Nanobody recognition of a bacterial HEPN domain protein

A tyrosine on one helix of the target, a bacterial HEPN domain-containing protein, lay among residues from the CDR1 and CDR3 loops of a designed nanobody. All structures and effects described here came from computation, and none from experiment.

Target sequence: MNVQHRDLAAGRWQSFPLMVQLANVGSEVERALVWRAKNNSEYSRLALERALELLGLTISDPRHRHRLAELTRLREVLLDYFVGDNQFGSTDSNWRNYFYGFSYAAALIRQAAEKS

Starting nanobody: ELQLVESGGGLVQAGGSLTVSCAASGRTSSIAVMAWSRQAPGKERELVAGIVSSGLIEYADTVKGRFTISRDNAKNTLYLQMNSLKPEDTAMYYCAAIIPDSPNPERYSDYWGQGTQVTVSG

Modelled complex:
């Protein structure tokens, strides 16, 4: 397995709350969407691979065992959209709306720590 | 502009239960995240629980299984039900919300209430 986030896999990732982990996945999904819209399938695929690598780390995080069905479904729907025939009927807007909340949640967590 | 007002704090014995509330008013339709944070004396403010507009909920590890966050959208009110309270839960509890300022997730406004004190004795 070619893990491009090796330091994160070594334990730092598991120190992040789920919302922060999903915000990072969402950043890579946004990159994949942007590159695909520019007709750069290679860069879109690379961004998707990074997103899936991060999501794999989240799926493996034992703190999220109670959400495993939701997280594996997310991976399935991402693959269907970017690589498959979009049987689930996703849109760019669906993905942006799904992930943008986590980006804002991650910001709130950071600001709570800064306000102490 | 968004305003957040907490209530329901108080003194409770260890093992007891308490619910705190946060009433939101103003620009409530634009809220992307609502959350409870807390700050104990001499400690950093920490996230306790959060709810994203998509419905996903997250808890700090220290409160999982004991606390429940919920939101009543009709009343624009966020709740935190705290069970099995411990002295280390003693803190000022703050309601927080994030409103996006643009589609760019780096541009947002954060709003905080004045806090409600929860004190757990014993």
């Amino acid at each position: 397995m070619n893990v491009q986030h090796r330091d994160l896999a070594a334990g730092r990732w598991q120190s992040f709350p789920l919302m922060v982990q999903l915000a990072n996945v969402g950043s890579e999904v946004e990159r994949a969407l942007v590159w695909r819209a520019k007709n750069n399938s290679e860069y879109s695929r690379l961004a998707l691979e990074r997103a899936l690598e991060l999501l794999g780390l989240t799926i493996s995080d034992p703190r999220h065992r109670h959400r495993l069905a939701e997280l594996t479904r997310l991976r399935e729907v991402l693959l269907d959209y970017f690589v498959g025939d979009n049987q689930f009927g996703s849109t760019d807007s669906n993905w942006r709306n799904y992930f943008y909340g986590f980006s804002y949640a991650a910001a709130l967590i950071r600001q709570a720590a800064e306000k102490s | 502009e968004l305003q957040l007002v907490e209530s329901g704090g108080g003194l409770v014995q260890a093992g007891g239960s308490l619910t705190v509330s946060c009433a939101a008013s103003g620009r409530t339709s634009s809220i992307a995240v609502m959350a409870w944070s807390r700050q104990a004396p001499g400690k950093e403010r920490e996230l306790v629980a959060g709810i994203v507009s998509s419905g996903l909920i997250e808890y700090a590890d220290t409160v999982k299984g004991r606390f429940t966050i919920s939101r009543d959208n009709a009343k624009n009110t966020l709740y935190l039900q705290m069970n099995s309270l411990k002295p280390e839960d003693t803190a000022m509890y703050y309601c927080a919300a994030i409103i996006p300022d643009s589609p760019n997730p780096e541009r947002y406004s954060d709003y905080w209430g004045q806090g409600t004190q929860v004190t757990v004795s014993g």

Numbering runs sequentially along each chain and follows no antibody scheme. The tyrosine was target Tyr104, whose helix continued through Ala105, Leu108, Ile109 and Ala112 toward the nanobody's framework. CDR2 met an adjoining target patch that included Leu18, Met19, Arg67 and Phe102. Every substitution was made in the nanobody, and each mutant was built from and compared with the current lead, initially the starting design.

(1) The first mutant had aspartate in place of Ala35, a CDR1 residue that grazed target Leu108. It was predicted to associate less readily than the starting design and was dropped. No reliable binding geometry emerged, but a carboxylate beside a leucine would probably lose water without gaining a polar partner.

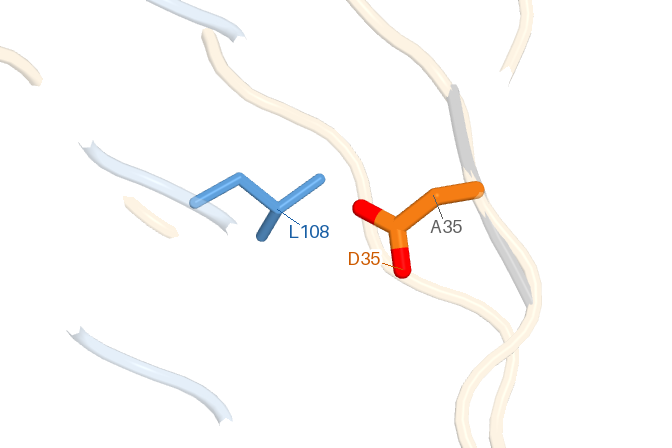
Aspartate (orange) in place of Ala35 (gray) near target Leu108 (blue), with the mutant overlaid on the earlier pose. Throughout, dashed lines are the polar contacts of just the one model drawn; the text follows the consensus of the predictions, so the two can differ.

(2) Phenylalanine in place of Gly50 in CDR2 was combined with histidine in place of Asp110 in CDR3. The glycine had lightly touched target Met19, and the aspartate had rested against target Gln111. The pair seemed to diminish predicted affinity and was set aside. The mutant could not be placed with confidence. Crowding by the phenyl ring was plausible, although neither substitution could be blamed individually.

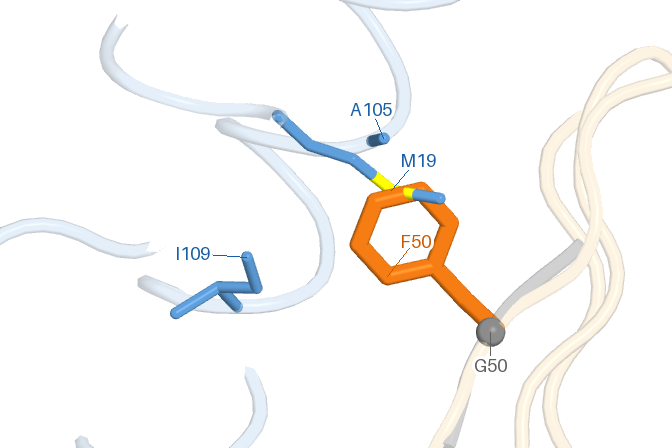
Phenylalanine in place of Gly50, overlaid on the earlier pose beside target Met19, Ala105 and Ile109.

(3) Phenylalanine was put in place of Leu56, a CDR2 residue touching target Arg67 and Phe102. This greatly helped modelled binding, and the mutant became the current lead. The ring kept both contacts and also reached target Leu18, Met19 and Leu22, apparently filling a hydrophobic recess that leucine had only partly occupied. The gain came despite a lost hydrogen bond between nanobody Tyr108 and target Arg110.

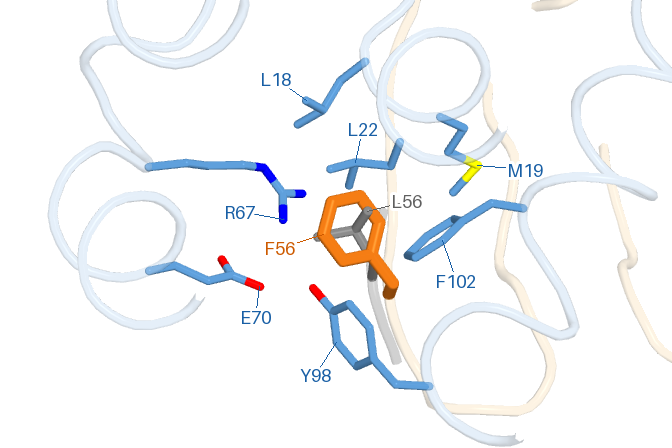
Phenylalanine in place of Leu56, with target Leu18, Met19, Leu22, Arg67 and Phe102.

(4) Methionine in place of Ala35 accompanied arginine in place of Glu106. The alanine had only brushed target Leu108, while the CDR3 glutamate had no consistent partner. Together the substitutions boosted computed affinity, and both were carried forward. Met35 lay against target Leu108 and Ile109, and framework Leu47 gained contact with target Pro17, whereas Arg106 found no steady partner in this model. Added nonpolar contact from methionine was a plausible cause, but its contribution was not isolated.

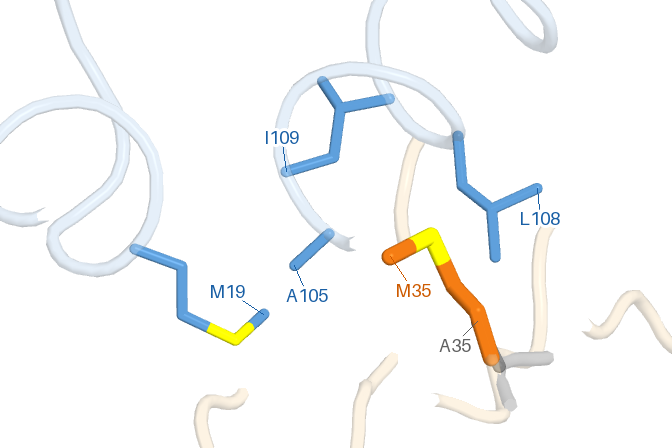
Methionine in place of Ala35, with target Met19, Ala105, Leu108 and Ile109.

(5) Leucine was introduced in place of Val52, a CDR2 residue then touching target Met19 and Gly101. The mutant was predicted to associate more readily and became the current lead. Leu52 retained Gly101 and exchanged Met19 for target Phe102. Because glycine leaves a hollow on a helix surface, the slightly longer side chain may have fitted there more closely.

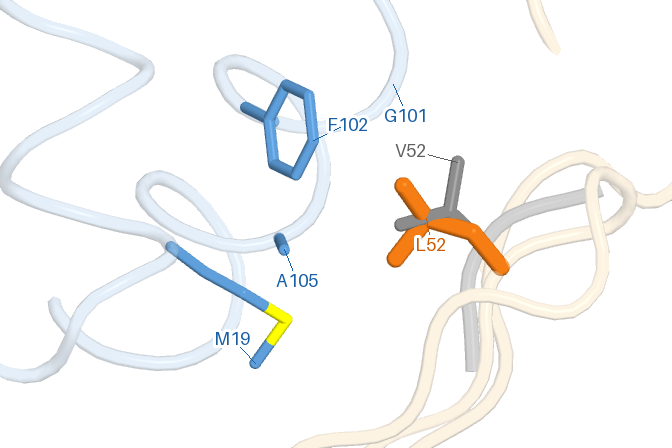
Leucine in place of Val52, with target Met19, Gly101, Phe102 and Ala105.

(6) Isoleucine was put in place of Phe56, whose ring touched target Leu18, Met19, Leu22, Arg67 and Phe102. The substitution appeared to lower modelled affinity, so phenylalanine stayed. Ile56 reached only Phe102, although nanobody Leu52 picked up target Met19. As with the original leucine, hydrophobicity alone seemed unable to replace the reach and breadth of the ring.

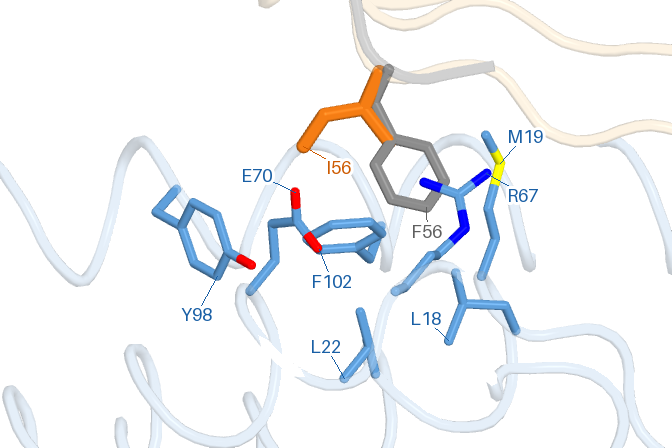
Isoleucine in place of Phe56, with target Leu18, Met19, Leu22, Arg67 and Phe102.

(7) Lysine was tried in place of Arg106, which in the current lead now formed a salt bridge with target Glu30 and lay against target Tyr100. This neither helped nor hurt predicted binding, and arginine was retained. Lysine reproduced both interactions, as might be expected of another long, positively charged side chain.

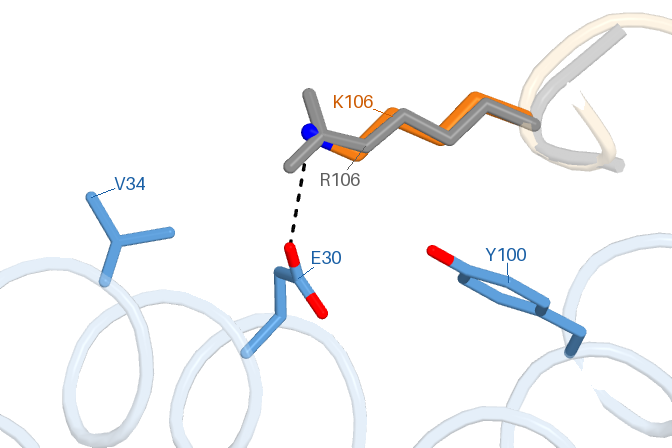
Lysine in place of Arg106, with target Glu30, Val34 and Tyr100.

(8) Glutamate in place of Arg106 reversed the charge next to target Glu30 and Tyr100 and restored the starting residue. The substitution spared computed affinity, and the current lead stood. Glu106 touched Tyr100 but lacked the salt bridge, which therefore seemed to contribute little. This also pointed to Met35 as the likelier source of the gain in mutant 4.

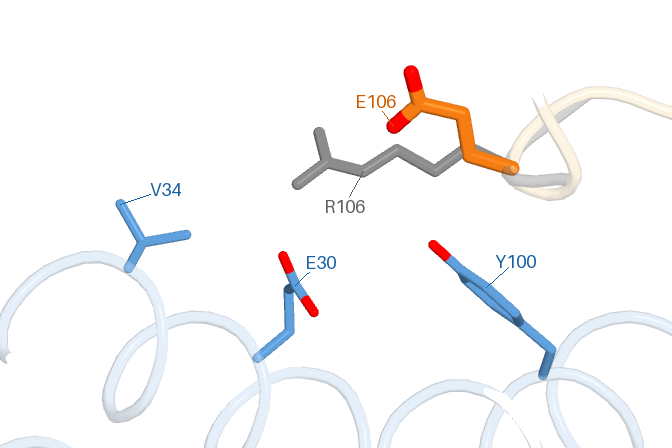
Glutamate in place of Arg106, with target Glu30, Val34 and Tyr100.

(9) Tryptophan in place of Pro100 was paired with glutamine in place of Asp110, at CDR3 positions touching target Tyr104 and Gln111, respectively. The mutant was expected to associate less readily than the current lead and was not kept. Trp100 still met Tyr104, and Gln110 touched target Leu108 as well as Gln111, so the contacts did not explain the decline. Losing proline's restraint on the loop was one possibility.

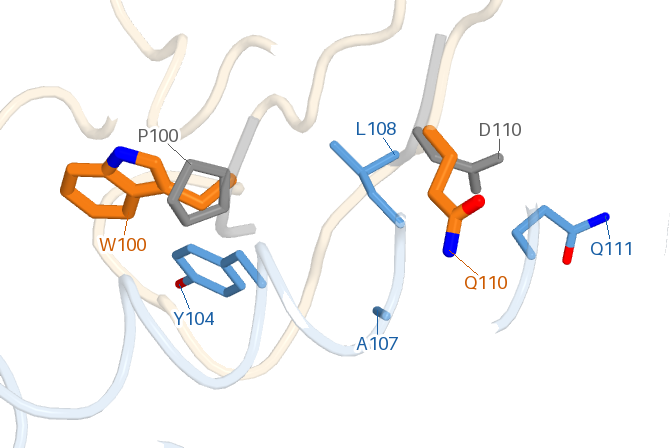
Tryptophan in place of Pro100 and glutamine in place of Asp110, with target Tyr104, Ala107, Leu108 and Gln111.

(10) Glutamate in place of Asp110 lengthened the acidic side chain lying against target Gln111. It seemed to leave predicted affinity intact, and aspartate remained. Glu110 made the same contact, suggesting room for an extra methylene group but no reward for it.

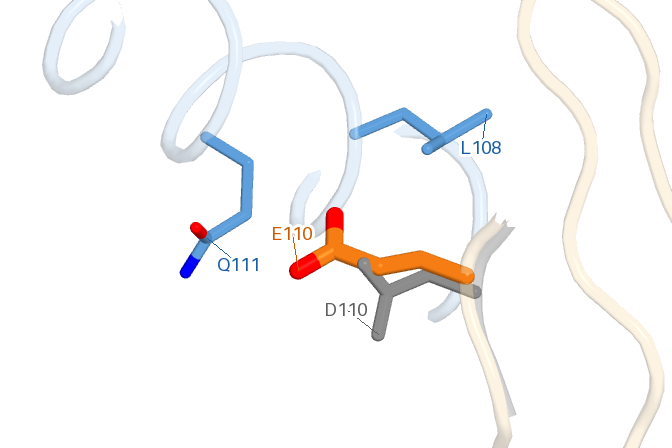
Glutamate in place of Asp110, with target Leu108 and Gln111.

(11) Glutamate in place of Val33 in CDR1 came with methionine in place of Ile98 in CDR3. Both original residues touched target Tyr104 and Leu108, and the valine also met target Ala105. The combination severely hurt modelled binding and was discarded. No dependable complex was obtained. Burying a charge against this nonpolar helix face was a likely cost, though replacing the branched isoleucine may also have mattered.

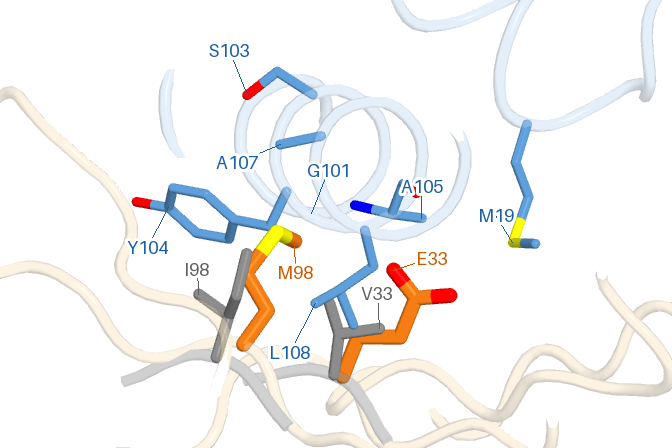
Glutamate in place of Val33 and methionine in place of Ile98, overlaid on the earlier pose beside target Tyr104, Ala105 and Leu108.

(12) Tyrosine was put in place of Leu52, which sat against target Gly101 and Phe102. The substitution greatly compromised predicted affinity, and leucine was kept. The mutant's position on the target was uncertain. A hollow that suited leucine better than valine was probably too confined for a rigid ring bearing a hydroxyl group.

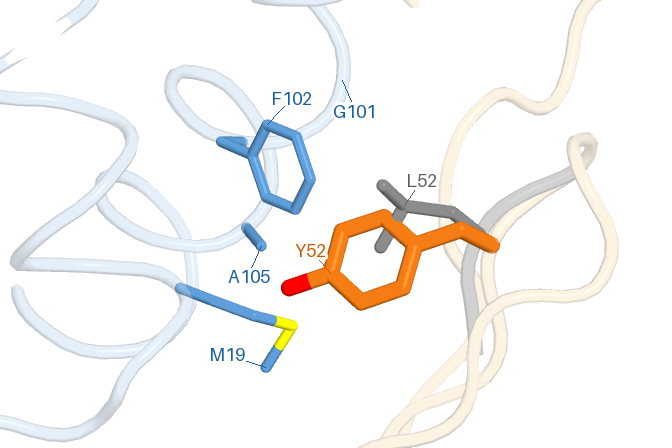
Tyrosine in place of Leu52, overlaid on the earlier pose beside target Met19, Gly101, Phe102 and Ala105.

(13) Histidine was introduced in place of Val33, which contacted target Tyr104, Ala105 and Leu108. The mutant was predicted to associate less readily, and valine stayed. His33 preserved those contacts and added target Met19. Touching more residues apparently did not compensate for placing a larger, polar ring in hydrophobic surroundings.

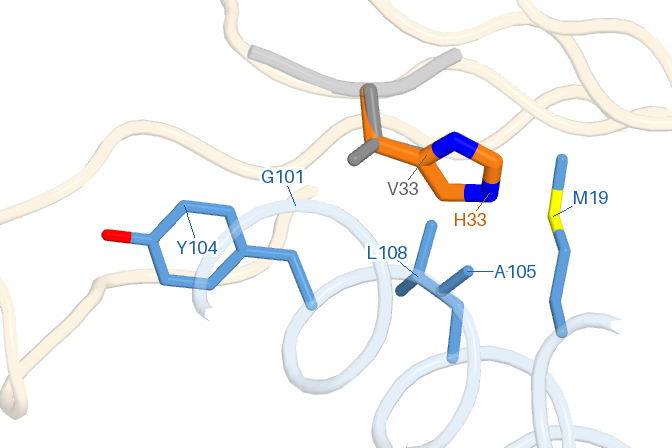
Histidine in place of Val33, with target Met19, Tyr104, Ala105 and Leu108.

(14) Proline in place of Ile98 was combined with threonine in place of Arg106. The isoleucine had touched target Tyr104 and Leu108, and the arginine target Glu30 and Tyr100. The pair appeared to reduce computed affinity sharply and was dropped. No trustworthy arrangement of the complex emerged. Since position 106 had tolerated even charge reversal, suspicion fell on proline, which could both remove hydrophobic contact and distort the base of CDR3, although it was not tested alone.

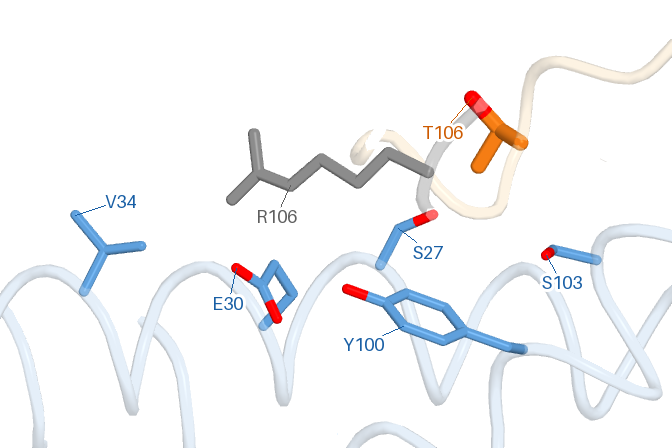
Threonine in place of Arg106, overlaid on the earlier pose beside target Glu30, Val34 and Tyr100.

(15) Methionine was tried in place of Gly50, which made only glancing contact with target Met19. This badly hurt predicted binding, and glycine was retained. The nanobody shifted, with Met50 merely skimming target Ala105 and Leu108. Its Ala32, Val33 and Met35 lost contact with target Tyr104, Ala105 and Leu108, respectively, while its Ala32, Leu52 and Ser54 gained target Tyr100, Met19 and Tyr98. The added bulk seemed to lever CDR1 out of position, consistent with the crowding suspected in mutant 2.

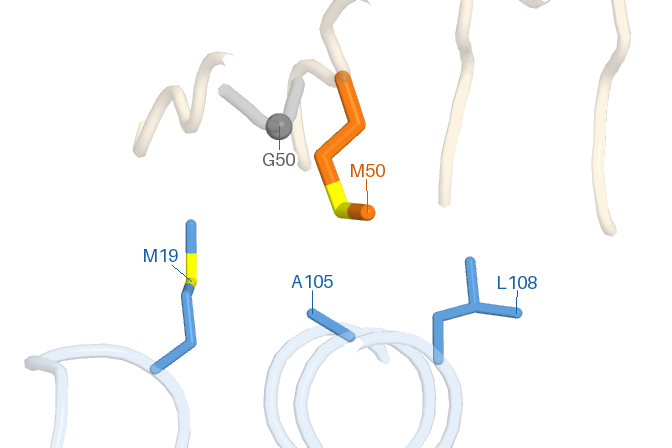
Methionine in place of Gly50, with target Met19, Ala105 and Leu108.

(16) Glycine was put in place of Pro105, a CDR3 residue that touched target Tyr100 and hydrogen-bonded through its backbone to target Tyr104. The substitution spared modelled affinity, and the current lead was unchanged. Gly105 lost the Tyr100 contact but kept the hydrogen bond, suggesting that the proline ring added little.

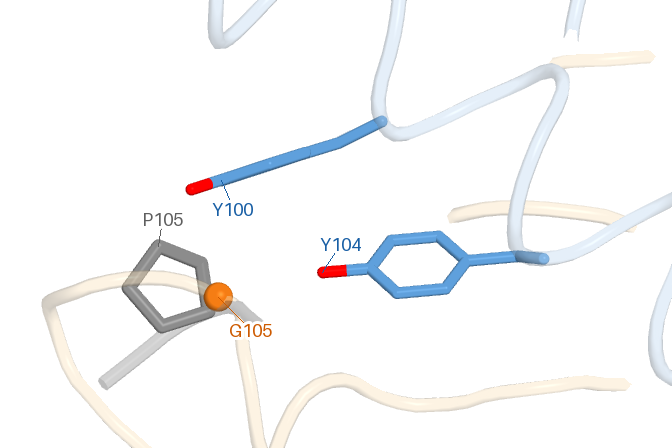
Glycine in place of Pro105, with target Tyr100 and Tyr104.

(17) Leucine in place of Asp110 removed the charge beside target Gln111. The mutant was predicted to associate about as readily as the current lead and was not adopted. Leu110 touched both Gln111 and target Leu108, while framework Leu47 and Trp112 lost contact with target Pro17 and Gln111, respectively. These changes either offset one another or mattered little.

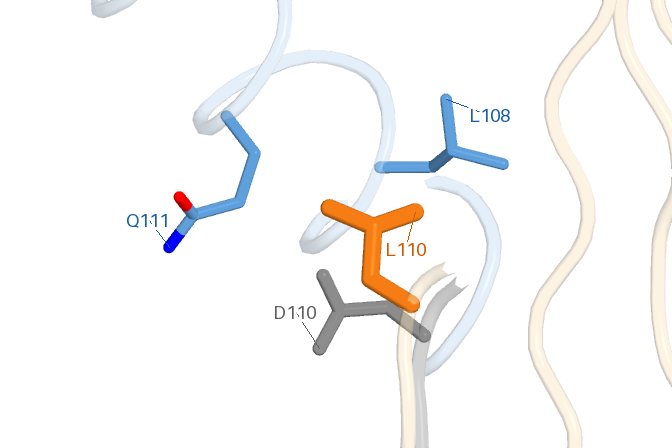
Leucine in place of Asp110, with target Leu108 and Gln111.

(18) Serine was introduced in place of Ala97, a CDR3 residue in marginal contact with target Leu108. It seemed to leave computed affinity intact, and alanine remained. Serine scarcely reached Leu108 either, while nanobody Leu52 gained contact with target Met19. The added hydroxyl probably lay too far from the interface to matter.

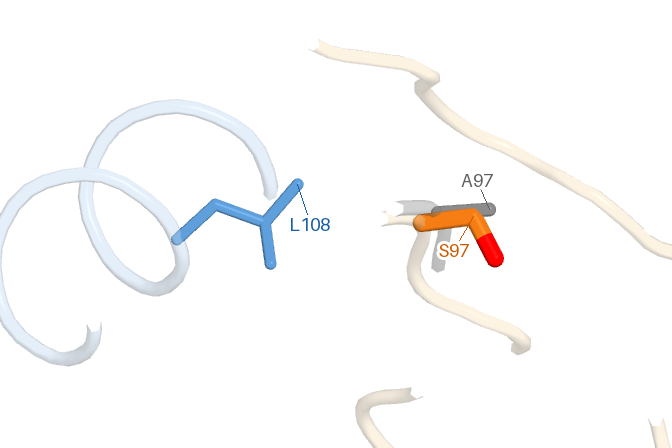
Serine in place of Ala97, with target Leu108.

The best design overall was mutant 5, with methionine in place of Ala35, leucine in place of Val52, phenylalanine in place of Leu56 and arginine in place of Glu106. It was predicted to bind far better than the starting nanobody, and its interface was modelled with confidence.

Final nanobody: ELQLVESGGGLVQAGGSLTVSCAASGRTSSIAVMMWSRQAPGKERELVAGILSSGFIEYADTVKGRFTISRDNAKNTLYLQMNSLKPEDTAMYYCAAIIPDSPNPRRYSDYWGQGTQVTVSG

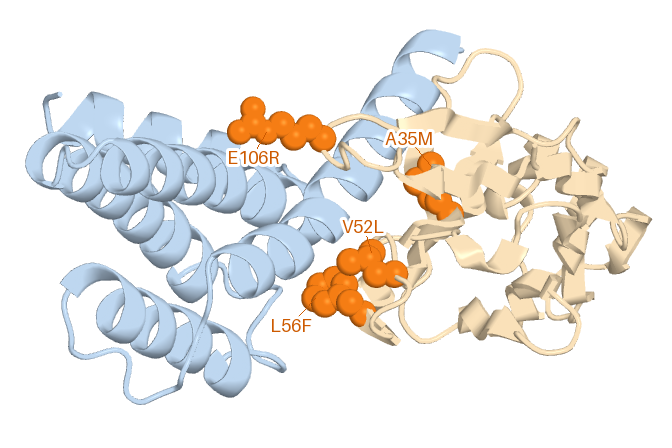
The whole final complex, with the target pale blue, the nanobody pale orange and the side chains that differ from the start shown as orange spheres.

The predictions favored a binder that covered two neighboring hydrophobic surfaces with side chains of matching size. The target patch around Leu18, Met19, Leu22 and Phe102 preferred phenylalanine to leucine or isoleucine at nanobody position 56. Over target Gly101, position 52 did best with leucine. The helix face from target Tyr104 to Ile109 was best served by the nanobody's nonpolar Val33, Met35 and Ile98, with Gly50 apparently allowing a close approach. Hydrogen bonds from nanobody Arg45, Ile57 and Glu58 and contacts from its Leu47, Tyr108 and Trp112 surrounded this core, but these residues were never varied.

The predictions disfavored bulk at nanobody position 50, tyrosine at 52, and the polar or charged residues tried at 33 and 35. Replacing Ile98 or Pro100 also looked risky, though only on the evidence of double mutants. Positions 97, 105, 106 and 110 accepted every single substitution tried, even when a salt bridge was lost, so predicted affinity seemed to depend chiefly on the fit of the nonpolar core.